Antibody Fv variants against ribosomal protein bS6

Target, small ribosomal subunit protein bS6 from Elusimicrobiaceae: MRTYESVLIVKPQLSDGEVGEFVTKAKELITKNGGEVISEEKLGRRKFTHEVNHVRDGFYLYLKFKAEPKFVKVFEDALKLNEKVLRSMTMVAVEVKVKPAPVVAK

Starting Fv, numbered sequentially along each chain: VH: QVQLVQSGAEVKKPGASVKVSCKASGYTDTDYNINWVRQAPGQGLEWIGWIDIDSGRTKYNEKFKGRVTMTRDTSISTAYMELSRLRSDDTAVYYCATGANELSLYFEYWGQGTLVTVSS VL: DIQMTQSPSSLSASVGDRVTITCKASQNINVNLAWFQQKPGKAPKALIYSASNLESGVPSRFSGSGSGTDFTLTISSLQPEDFATYYCQQVSSYSRTFGQGTKLEIK

Computed backbone of the complex, before any changes:
């Protein structure tokens, strides 16, 4: 078991309720595969007026969870096939004395 | 719990069309997909396609593209698969299958199957 | 499409035997593989998801292993109710390809 942080960017057209339901389903995917959700945060909609890198408009979500390392690919593959998900990125959580800042596009 | 109930058996002539229904219960919203799978007598399982119940978007196995149409009616929680220009080798049991929600990759729940017989 | 090749195509075994069925993917599918059991006249029944995780209510004599391209379903001690046809399925892409099946018969 290791601790992971995941940032998901979902379609900005989803309502706040639809985002909440999606987050619930993402948490169920983690727990069905033997993981434990530590925290979640709805970072909200982001819009960029100037494209610098691969930054995307969307609704940004944050999940912190414990899981077996093999689950990371399972999680990412499930998100890749879901058309509501524009992008996802899952990383090993950095052990920091303060709460890690949500990962946002550059 | 999710349950899938399909329409009854059909007998068709070559060149006709068939429309099979799949009624879903146990979902609390429209955020799920219905997959269609067929099995010819004595043969293996063949994926036909899926439909996103919320959006109505579809993905079809290339083998069936141009002959298959998948639709749904969310007011009665029912998905449909229509196969046109039927041939004798389309004789099969047609299944609908799904998972717990839109993030489930796996076919946990199956309908009882619908036998479609195409006789010349 | 990702092709799934099962072996053997059929198999005869006795109650109490250990049985192994293999499934090979034409490209890397990570652990995105399911196993199904099907008895005559019935819909397939899900046995295993994510290559090695048992579905709820599936007996512990069933196990799955593998990742990448090579996968195995094992039945540690066959019971009379285990005589059926078994299918693997990749879920790494929309096309959801099945193996051709392995028929397990009583000897």
């Amino acid at each position: 078991m290791r601790t992971y942080e995941s940032v998901l960017i979902v379609k900005p057209q989803l309502s706040d309720g639809e985002v909440g339901e999606f987050v619930t389903k993402a948490k169920e995917l983690i727990t069905k595969n033997g993981g434990e959700v530590i925290s979640e945060e709805k970072l909200g909609r982001r819009k960029f007026t100037h494209e610098v890198n691969h930054v995307r408009d969307g609704f940004y979500l944050y999940l912190k969870f414990k899981a077996e390392p093999k689950f990371v690919k399972v999680f990412e593959d499930a998100l890749k096939l879901n058309e509501k998900v524009l992008r996802s990125m899952t990383m090993v959580a950095v052990e920091v004395k303060v709460k890690p800042a949500p990962v946002v596009a550059k | 719990q999710v349950q899938l109930v399909q329409s009854g058996a059909e007998v068709k002539k070559p060149g006709a069309s068939v429309k099979v229904s799949c009624k879903a219960s146990g979902y609390t919203d429209t955020d799920y997909n219905i997959n269609w799978v067929r099995q010819a007598p004595g043969q293996g399982l063949e994926w036909i396609g899926w439909i996103d119940i919320d959006s109505g978007r579809t993905k079809y196995n290339e083998k069936f593209k141009g002959r298959v149409t998948m639709t749904r009616d969310t007011s009665i929680s029912t998905a449909y698969m229509e196969l046109s220009r039927l041939r004798s080798d389309d004789t099969a049991v047609y299944y609908c299958a799904t998972g717990a929600n839109e993030l489930s990759l796996y076919f946990e729940y199956w309908g009882q199957g619908t036998l479609v017989t195409v006789s010349s | 499409d990702i092709q799934m090749t099962q072996s053997p195509s059929s198999l005869s075994a006795s109650v109490g035997d250990r049985v192994t069925i293999t499934c090979k993917a034409s490209q890397n599918i990570n652990v995105n593989l399911a196993w199904f059991q099907q008895k005559p006249g019935k819909a397939p029944k899900a046995l295993i998801y994510s290559a090695s995780n048992l579905e709820s209510g599936v007996p512990s004599r069933f196990s799955g292993s593998g990742s990448g391209t090579d996968f195995t379903l094992t039945i540690s001690s066959l019971q009379p109710e285990d005589f059926a046809t078994y299918y693997c399925q990749q879920v790494s892409s929309y096309s959801r390809t099945f193996g051709q099946g392995t028929k397990l018969e009583i000897k």

All structures and binding effects here are computed predictions, not experimental measurements.

The first variant is heavy D31N + heavy N101W. Heavy D31 forms salt bridges with target K25 and K84, while heavy N101 rests against target K25 and hydrogen-bonds to E28. Calculations indicate that the pair strongly disfavors complex formation, so the starting Fv remains the parent sequence. No reliable binding arrangement emerges. Lost charge pairing and the bulk of tryptophan are both plausible causes.

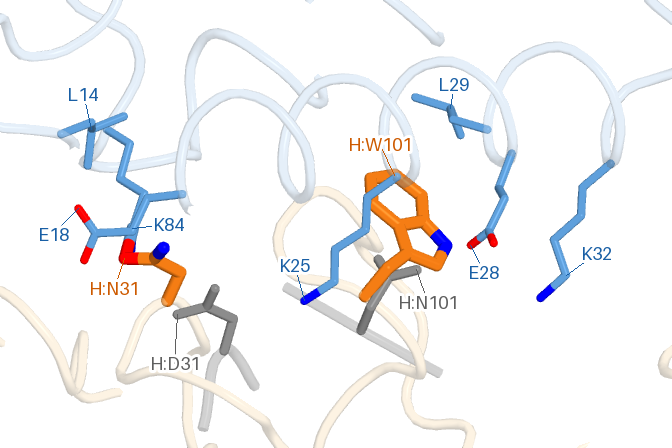
Heavy D31N + heavy N101W, with old side chains in gray, new ones in orange and target residues, including K25, E28 and K84, in blue. Only one of the repeated predictions is pictured each time, with dashes for its possible hydrogen bonds; the text counts only contacts that most of the models share.

Heavy E102F + light S50F introduces two aromatic rings. Heavy E102 lies against target F22, pairs with K25 and K84, and hydrogen-bonds to N82; light S50 only grazes target N33 and V74. Predicted effect on target binding: severe impairment. The model cannot place this variant with confidence. Phenylalanine between two lysines probably leaves their charges poorly compensated, though the light change may contribute.

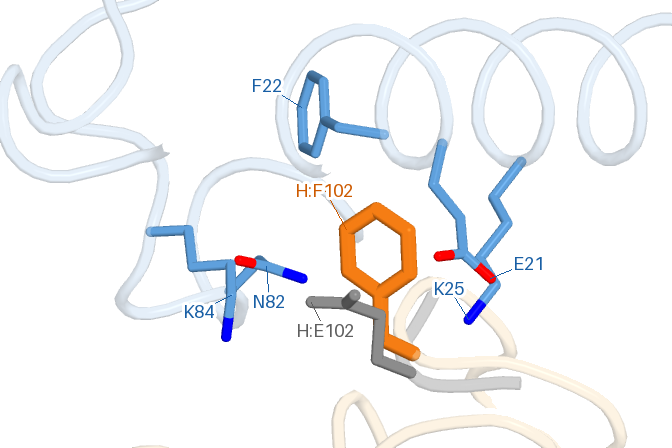
Heavy E102F among target F22, K25, N82 and K84.

In heavy L105Y + light S50H, the outgoing leucine contacts target A78 and L81, and the serine skims target N33 and V74. Once these changes are introduced, the Fv is expected to bind far more weakly than the parent sequence. Its placement is uncertain, leaving no new contacts to interpret. Either larger side chain might fit poorly against the target helices.

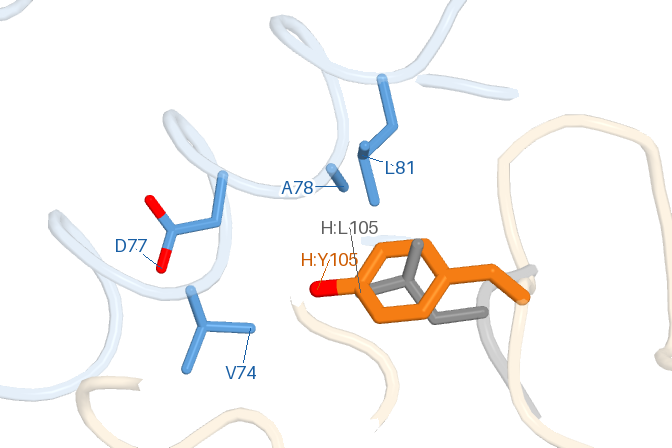
Heavy L105Y beside target V74, D77, A78 and L81.

Heavy D31W + light N32H replaces the aspartate paired with target K25 and K84 and an asparagine hydrogen-bonded to target D77. Relative to the parent sequence, predicted binding deteriorates. There is no dependable structure for the complex, but disturbing polar pairings on both chains is a reasonable explanation.

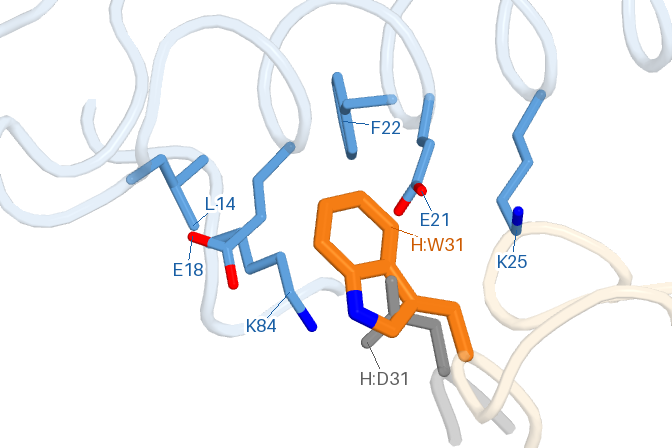
Heavy D31W near target E21, F22, K25 and K84.

Heavy E102W + heavy L105F alters CDR-H3, where the glutamate bridges target K25 and K84 and the leucine meets target A78 and L81. The calculations weigh heavily against complex formation, and the parent sequence stays. No convincing bound arrangement appears. The loop may need its negative charge, lack room for two rings, or both.

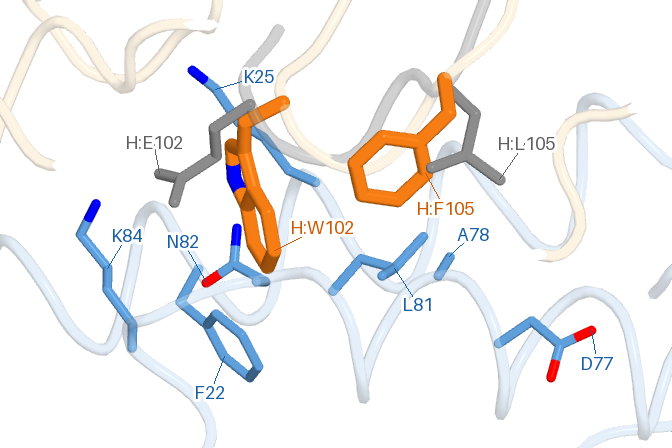
Heavy E102W + heavy L105F with target F22, K25, A78, L81 and K84.

Heavy D52R + light N28D changes residues in CDR-H2 and CDR-L1, neither in sustained contact with the target. Modelled effect on binding: improvement, and this variant becomes the parent sequence. Heavy R52 now reaches target E83, while light D28 still makes no lasting contact. A long basic side chain plausibly suits this acidic spot better than aspartate, even though heavy R52 sits near target K84 and heavy R57 now approaches target K11. The two changes are not tested separately.

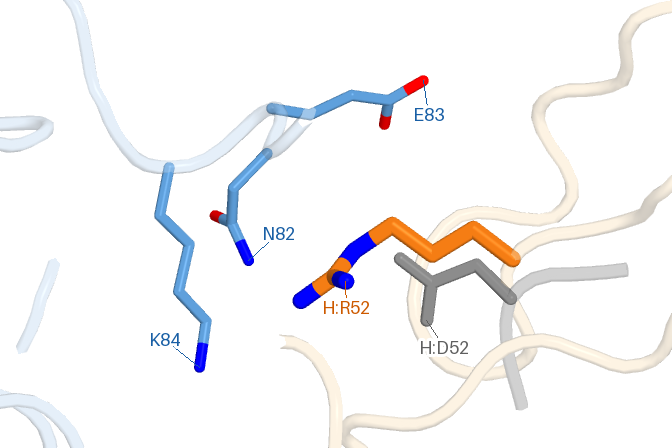
Heavy D52R next to target N82, E83 and K84.

Next is light V31I + light N53L. The valine brushes target K70 and V74, and the asparagine brushes target K32 and N33. With both changes, the Fv becomes a tighter binder in the model, and both are carried forward. Light I31 settles against target K70 and V74, light L53 against target N33, and light S67 against target K70. Fuller packing may outweigh the loss of a backbone hydrogen bond between heavy E102 and target N82. Heavy R57 also no longer lies close to target K11.

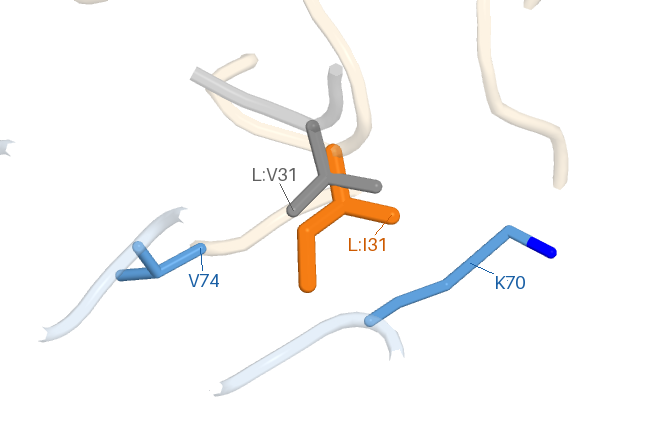
Light V31I beside target K70 and V74.

Heavy R57L + light N30L exchanges two polar residues for leucine. The arginine forms a salt bridge with target E83; the asparagine hydrogen-bonds to the backbone of target K70 and leans on K73. Compared with the parent sequence, computed binding deteriorates sharply. Heavy L57 hardly reaches target E83, and light L30 keeps only the contact with target K73. A new hydrogen bond from heavy S55 to target E83 apparently cannot replace the lost polar interactions.

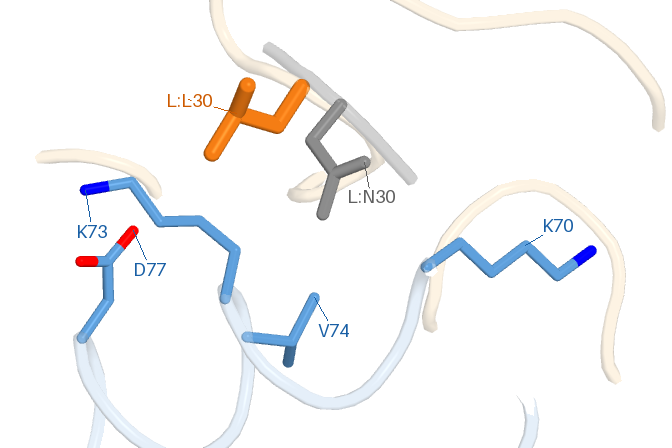
Light N30L with target K70, K73, V74 and D77.

Heavy L105Y + light Y49H changes a leucine resting on target A78 and a framework tyrosine that lies along target K32 and hydrogen-bonds to its backbone. Calculations indicate that this combination disfavors complex formation, and it is dropped. Heavy Y105 contacts target A78 and L81, so a ring can be accommodated here. Light H49 still touches target K32 but lacks the hydrogen bond, perhaps because histidine is shorter. Either change could carry the cost.

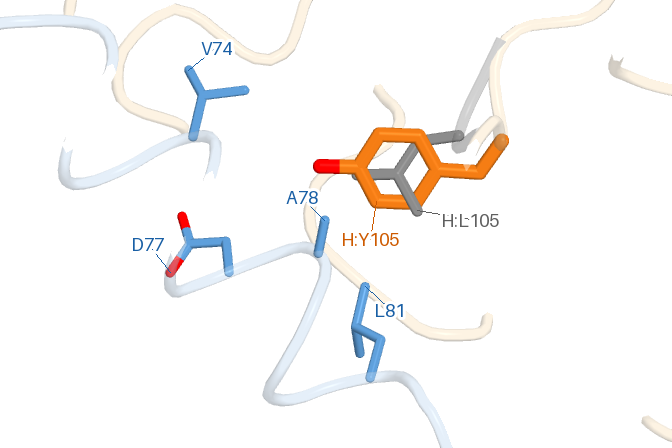
Heavy L105Y alongside target D77, A78 and L81.

Heavy R52L + light L53I revisits two adopted changes. In the parent sequence, heavy R52 pairs with target E83 and hydrogen-bonds to the backbone of L81, while light L53 contacts target N33. Predicted effect on the complex: a probable wash, so the parent sequence stands. Heavy L52 lies against target E83, and light I53 maintains the contact with target N33. Packing at heavy 52 may therefore substitute for the salt bridge.

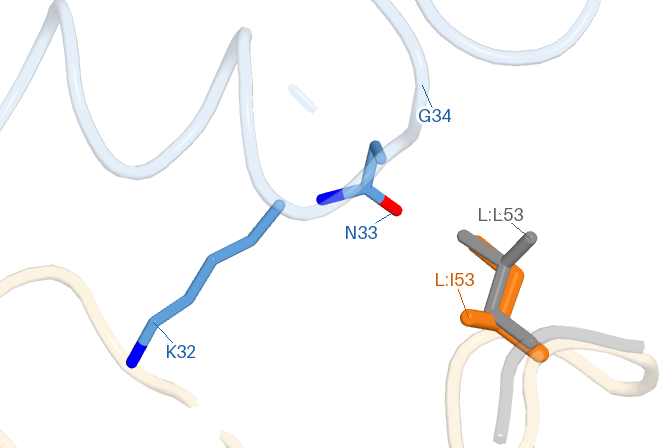
Light L53I near target K32, N33 and G34.

Light L53S + light E55D shortens the leucine on target N33 and a glutamate with no persistent target contact. Once these are in place, the Fv is predicted to bind about as tightly as before, and neither is retained. Light S53 loses its hold, and light D55 just reaches target K32. Compensation may come from heavy L105, which gains contacts with target L29 and V74, and heavy Y106, which hydrogen-bonds to target K32.

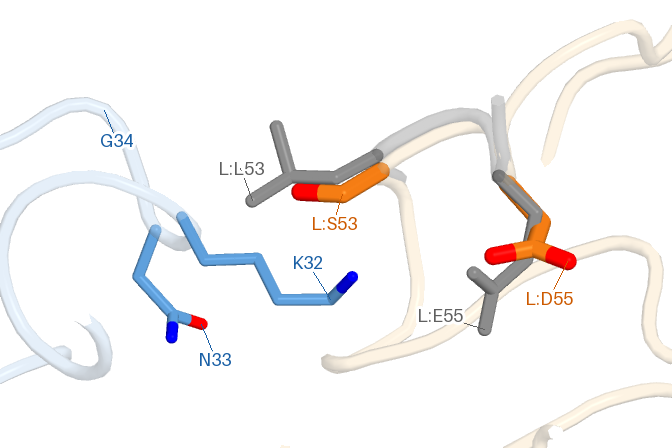
Light L53S + light E55D with target K32, N33 and G34.

Heavy L105D + light L53A replaces the leucines touching target A78 and N33, respectively. Against the parent sequence, expected binding falls steeply. The model finds no trustworthy placement. Since a small residue at light 53 is tolerated in the preceding variant, suspicion falls on heavy D105, which would bring a charge to a nonpolar patch.

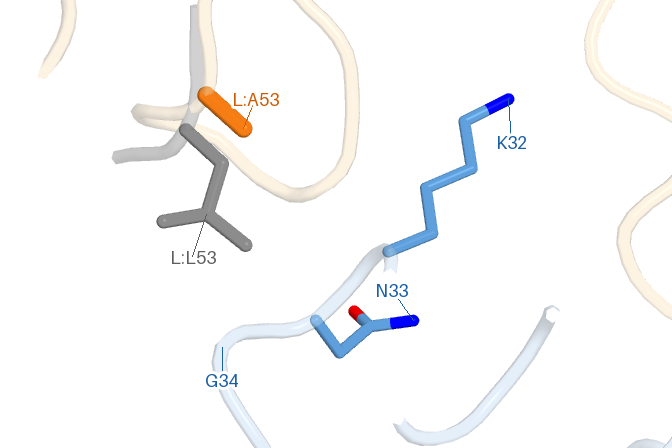
Light L53A beside target K32, N33 and G34.

In heavy E102L + light Y94D, the original glutamate engages target F22, K25, N82 and K84, and the tyrosine covers target L81 and hydrogen-bonds to its backbone. Calculations show complex formation to be much less favorable. Heavy L102 retains only packing against target N82, and light D94 scarcely meets target L81. Losing salt bridges together with an aromatic contact likely explains the decline.

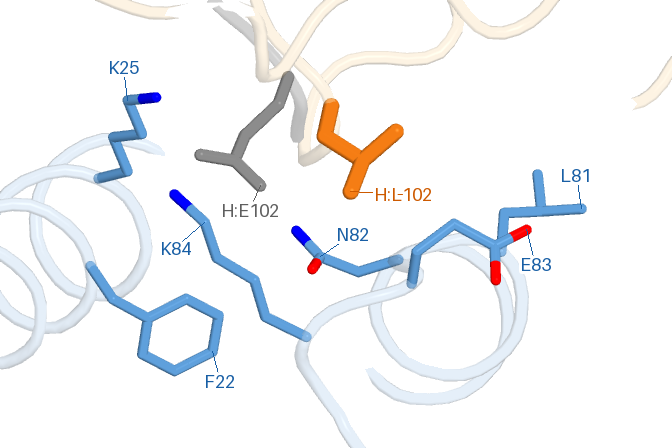
Heavy E102L among target F22, K25, N82 and K84.

Heavy R52N + heavy L105D replaces the arginine bonded to target L81 and E83 and the leucine on target A78. Computed effect on binding: major impairment. Neither new residue holds a contact. Heavy E102 also loses its salt bridge to target K25, and light I31 leaves target K70, although heavy N101 gains a hydrogen bond to the backbone of target K25. The disturbance seems to spread, and aspartate at heavy 105 is again a suspect.

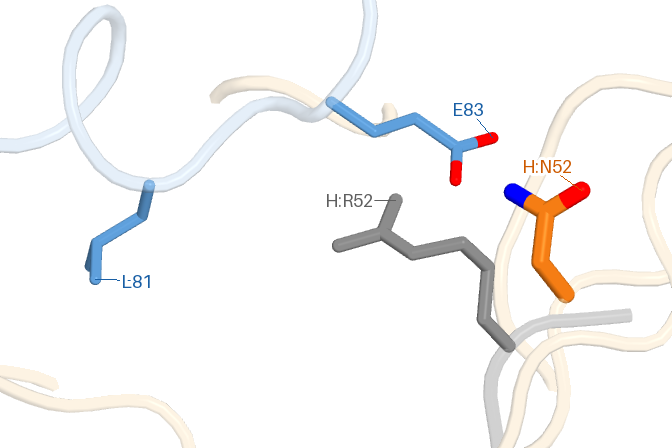
Heavy R52N near target L81 and E83.

Heavy R52N + heavy S55H changes the same arginine, the partner of target L81 and E83, along with a serine at the edge of target E83. With this pair, the Fv becomes a weaker binder in the prediction, and the parent sequence is kept. Heavy H55 hydrogen-bonds to target E83, but heavy N52 is disengaged. Arginine and leucine both reach the target from heavy 52, which suggests that contact there matters.

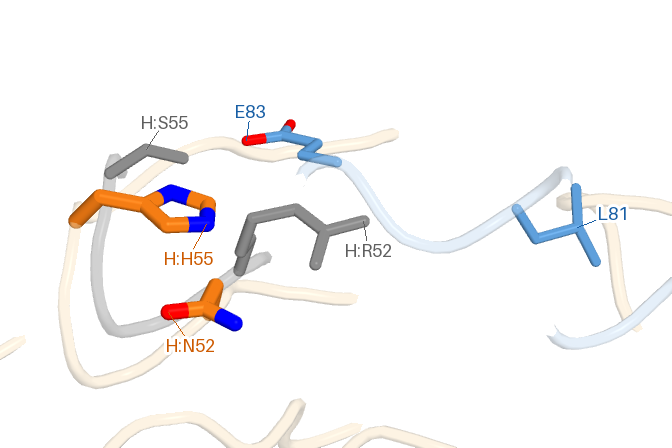
Heavy R52N + heavy S55H beside target L81 and E83.

Heavy D31Q + heavy E108W replaces two acids, the first paired with target K25 and K84, the second with target K32. Relative to the parent sequence, modelled binding is far worse. Heavy Q31 hydrogen-bonds to target E21 and K25, heavy W108 lies on target K32, and heavy E102 loses its packing against target K25. Neutral contacts appear to be poor substitutes for charge pairing with these lysines.

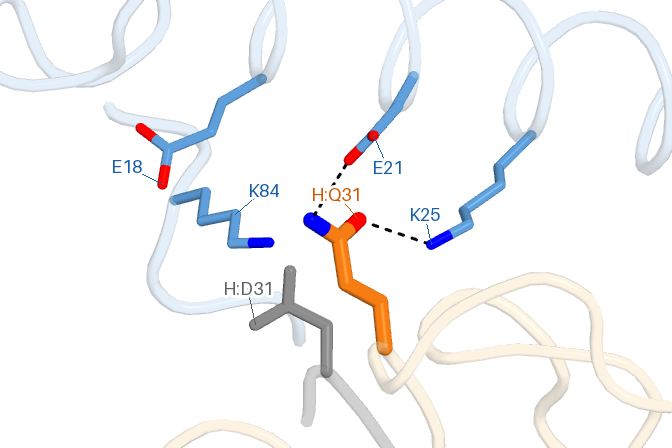
Heavy D31Q with target E18, E21, K25 and K84.

Light I31Y + light V91T changes the isoleucine against target K70 and V74 and a valine without regular target contact. Calculations indicate that the pair favors complex formation, and it is adopted. Light Y31 spans target K70 and K73, and light T91 lightly touches target L81. Heavy Y106 gains packing and a hydrogen bond with target K32. Light N30 switches its hydrogen bond from target K70 to D77, and light S67 leaves target K70. An aromatic ring lying along lysine side chains may help, but its effect cannot be separated from that of the threonine.

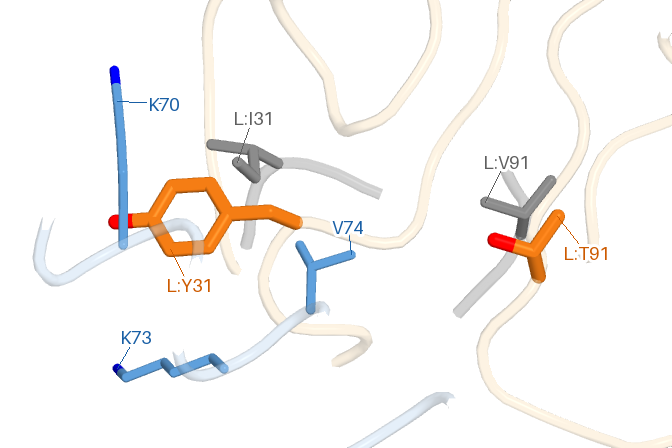
Light I31Y + light V91T with target K70, K73 and V74.

This variant is the best overall, with a confidently modelled interface and predicted binding far better than at the start. It carries heavy D52R + light N28D + light V31Y + light N53L + light V91T.

Final Fv: VH: QVQLVQSGAEVKKPGASVKVSCKASGYTDTDYNINWVRQAPGQGLEWIGWIRIDSGRTKYNEKFKGRVTMTRDTSISTAYMELSRLRSDDTAVYYCATGANELSLYFEYWGQGTLVTVSS VL: DIQMTQSPSSLSASVGDRVTITCKASQDINYNLAWFQQKPGKAPKALIYSASLLESGVPSRFSGSGSGTDFTLTISSLQPEDFATYYCQQTSSYSRTFGQGTKLEIK

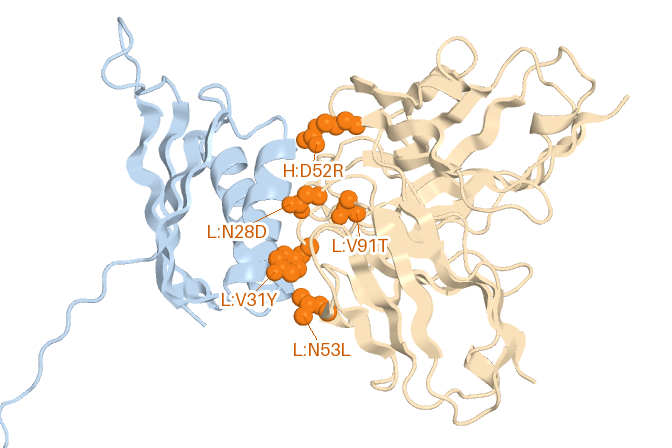
The final complex, with the target in pale blue, the Fv in pale orange and side chains that differ from the start as orange spheres.

The predictions favor a binder that meets this target's lysines with acids: heavy D29, D31 and E102 around target K25, the latter two also reaching K84, and heavy E108 at target K32. They favor hydrophobic residues nearby, with heavy L103 against target F22, A26 and L79, and heavy L105 on target A78. At target E83, they support arginine at heavy 57 and a side chain that makes contact from heavy 52, either arginine or leucine.

On the light chain, the favored design uses tyrosines at 49 and 94 to combine packing with backbone hydrogen bonds to target K32 and L81. Light Y31 covers target K70 and K73, and light N30 and N32 hydrogen-bond to target D77, while light 53 appears permissive. Because changes come in pairs, these individual preferences are inferences. The predictions argue against neutralizing the lysine-facing acids, placing aspartate at heavy 105, swapping CDR-H3 contact residues for bulky aromatics, and giving up the light chain's hydrogen-bonding tyrosines and asparagines at target K32, D77 and L81.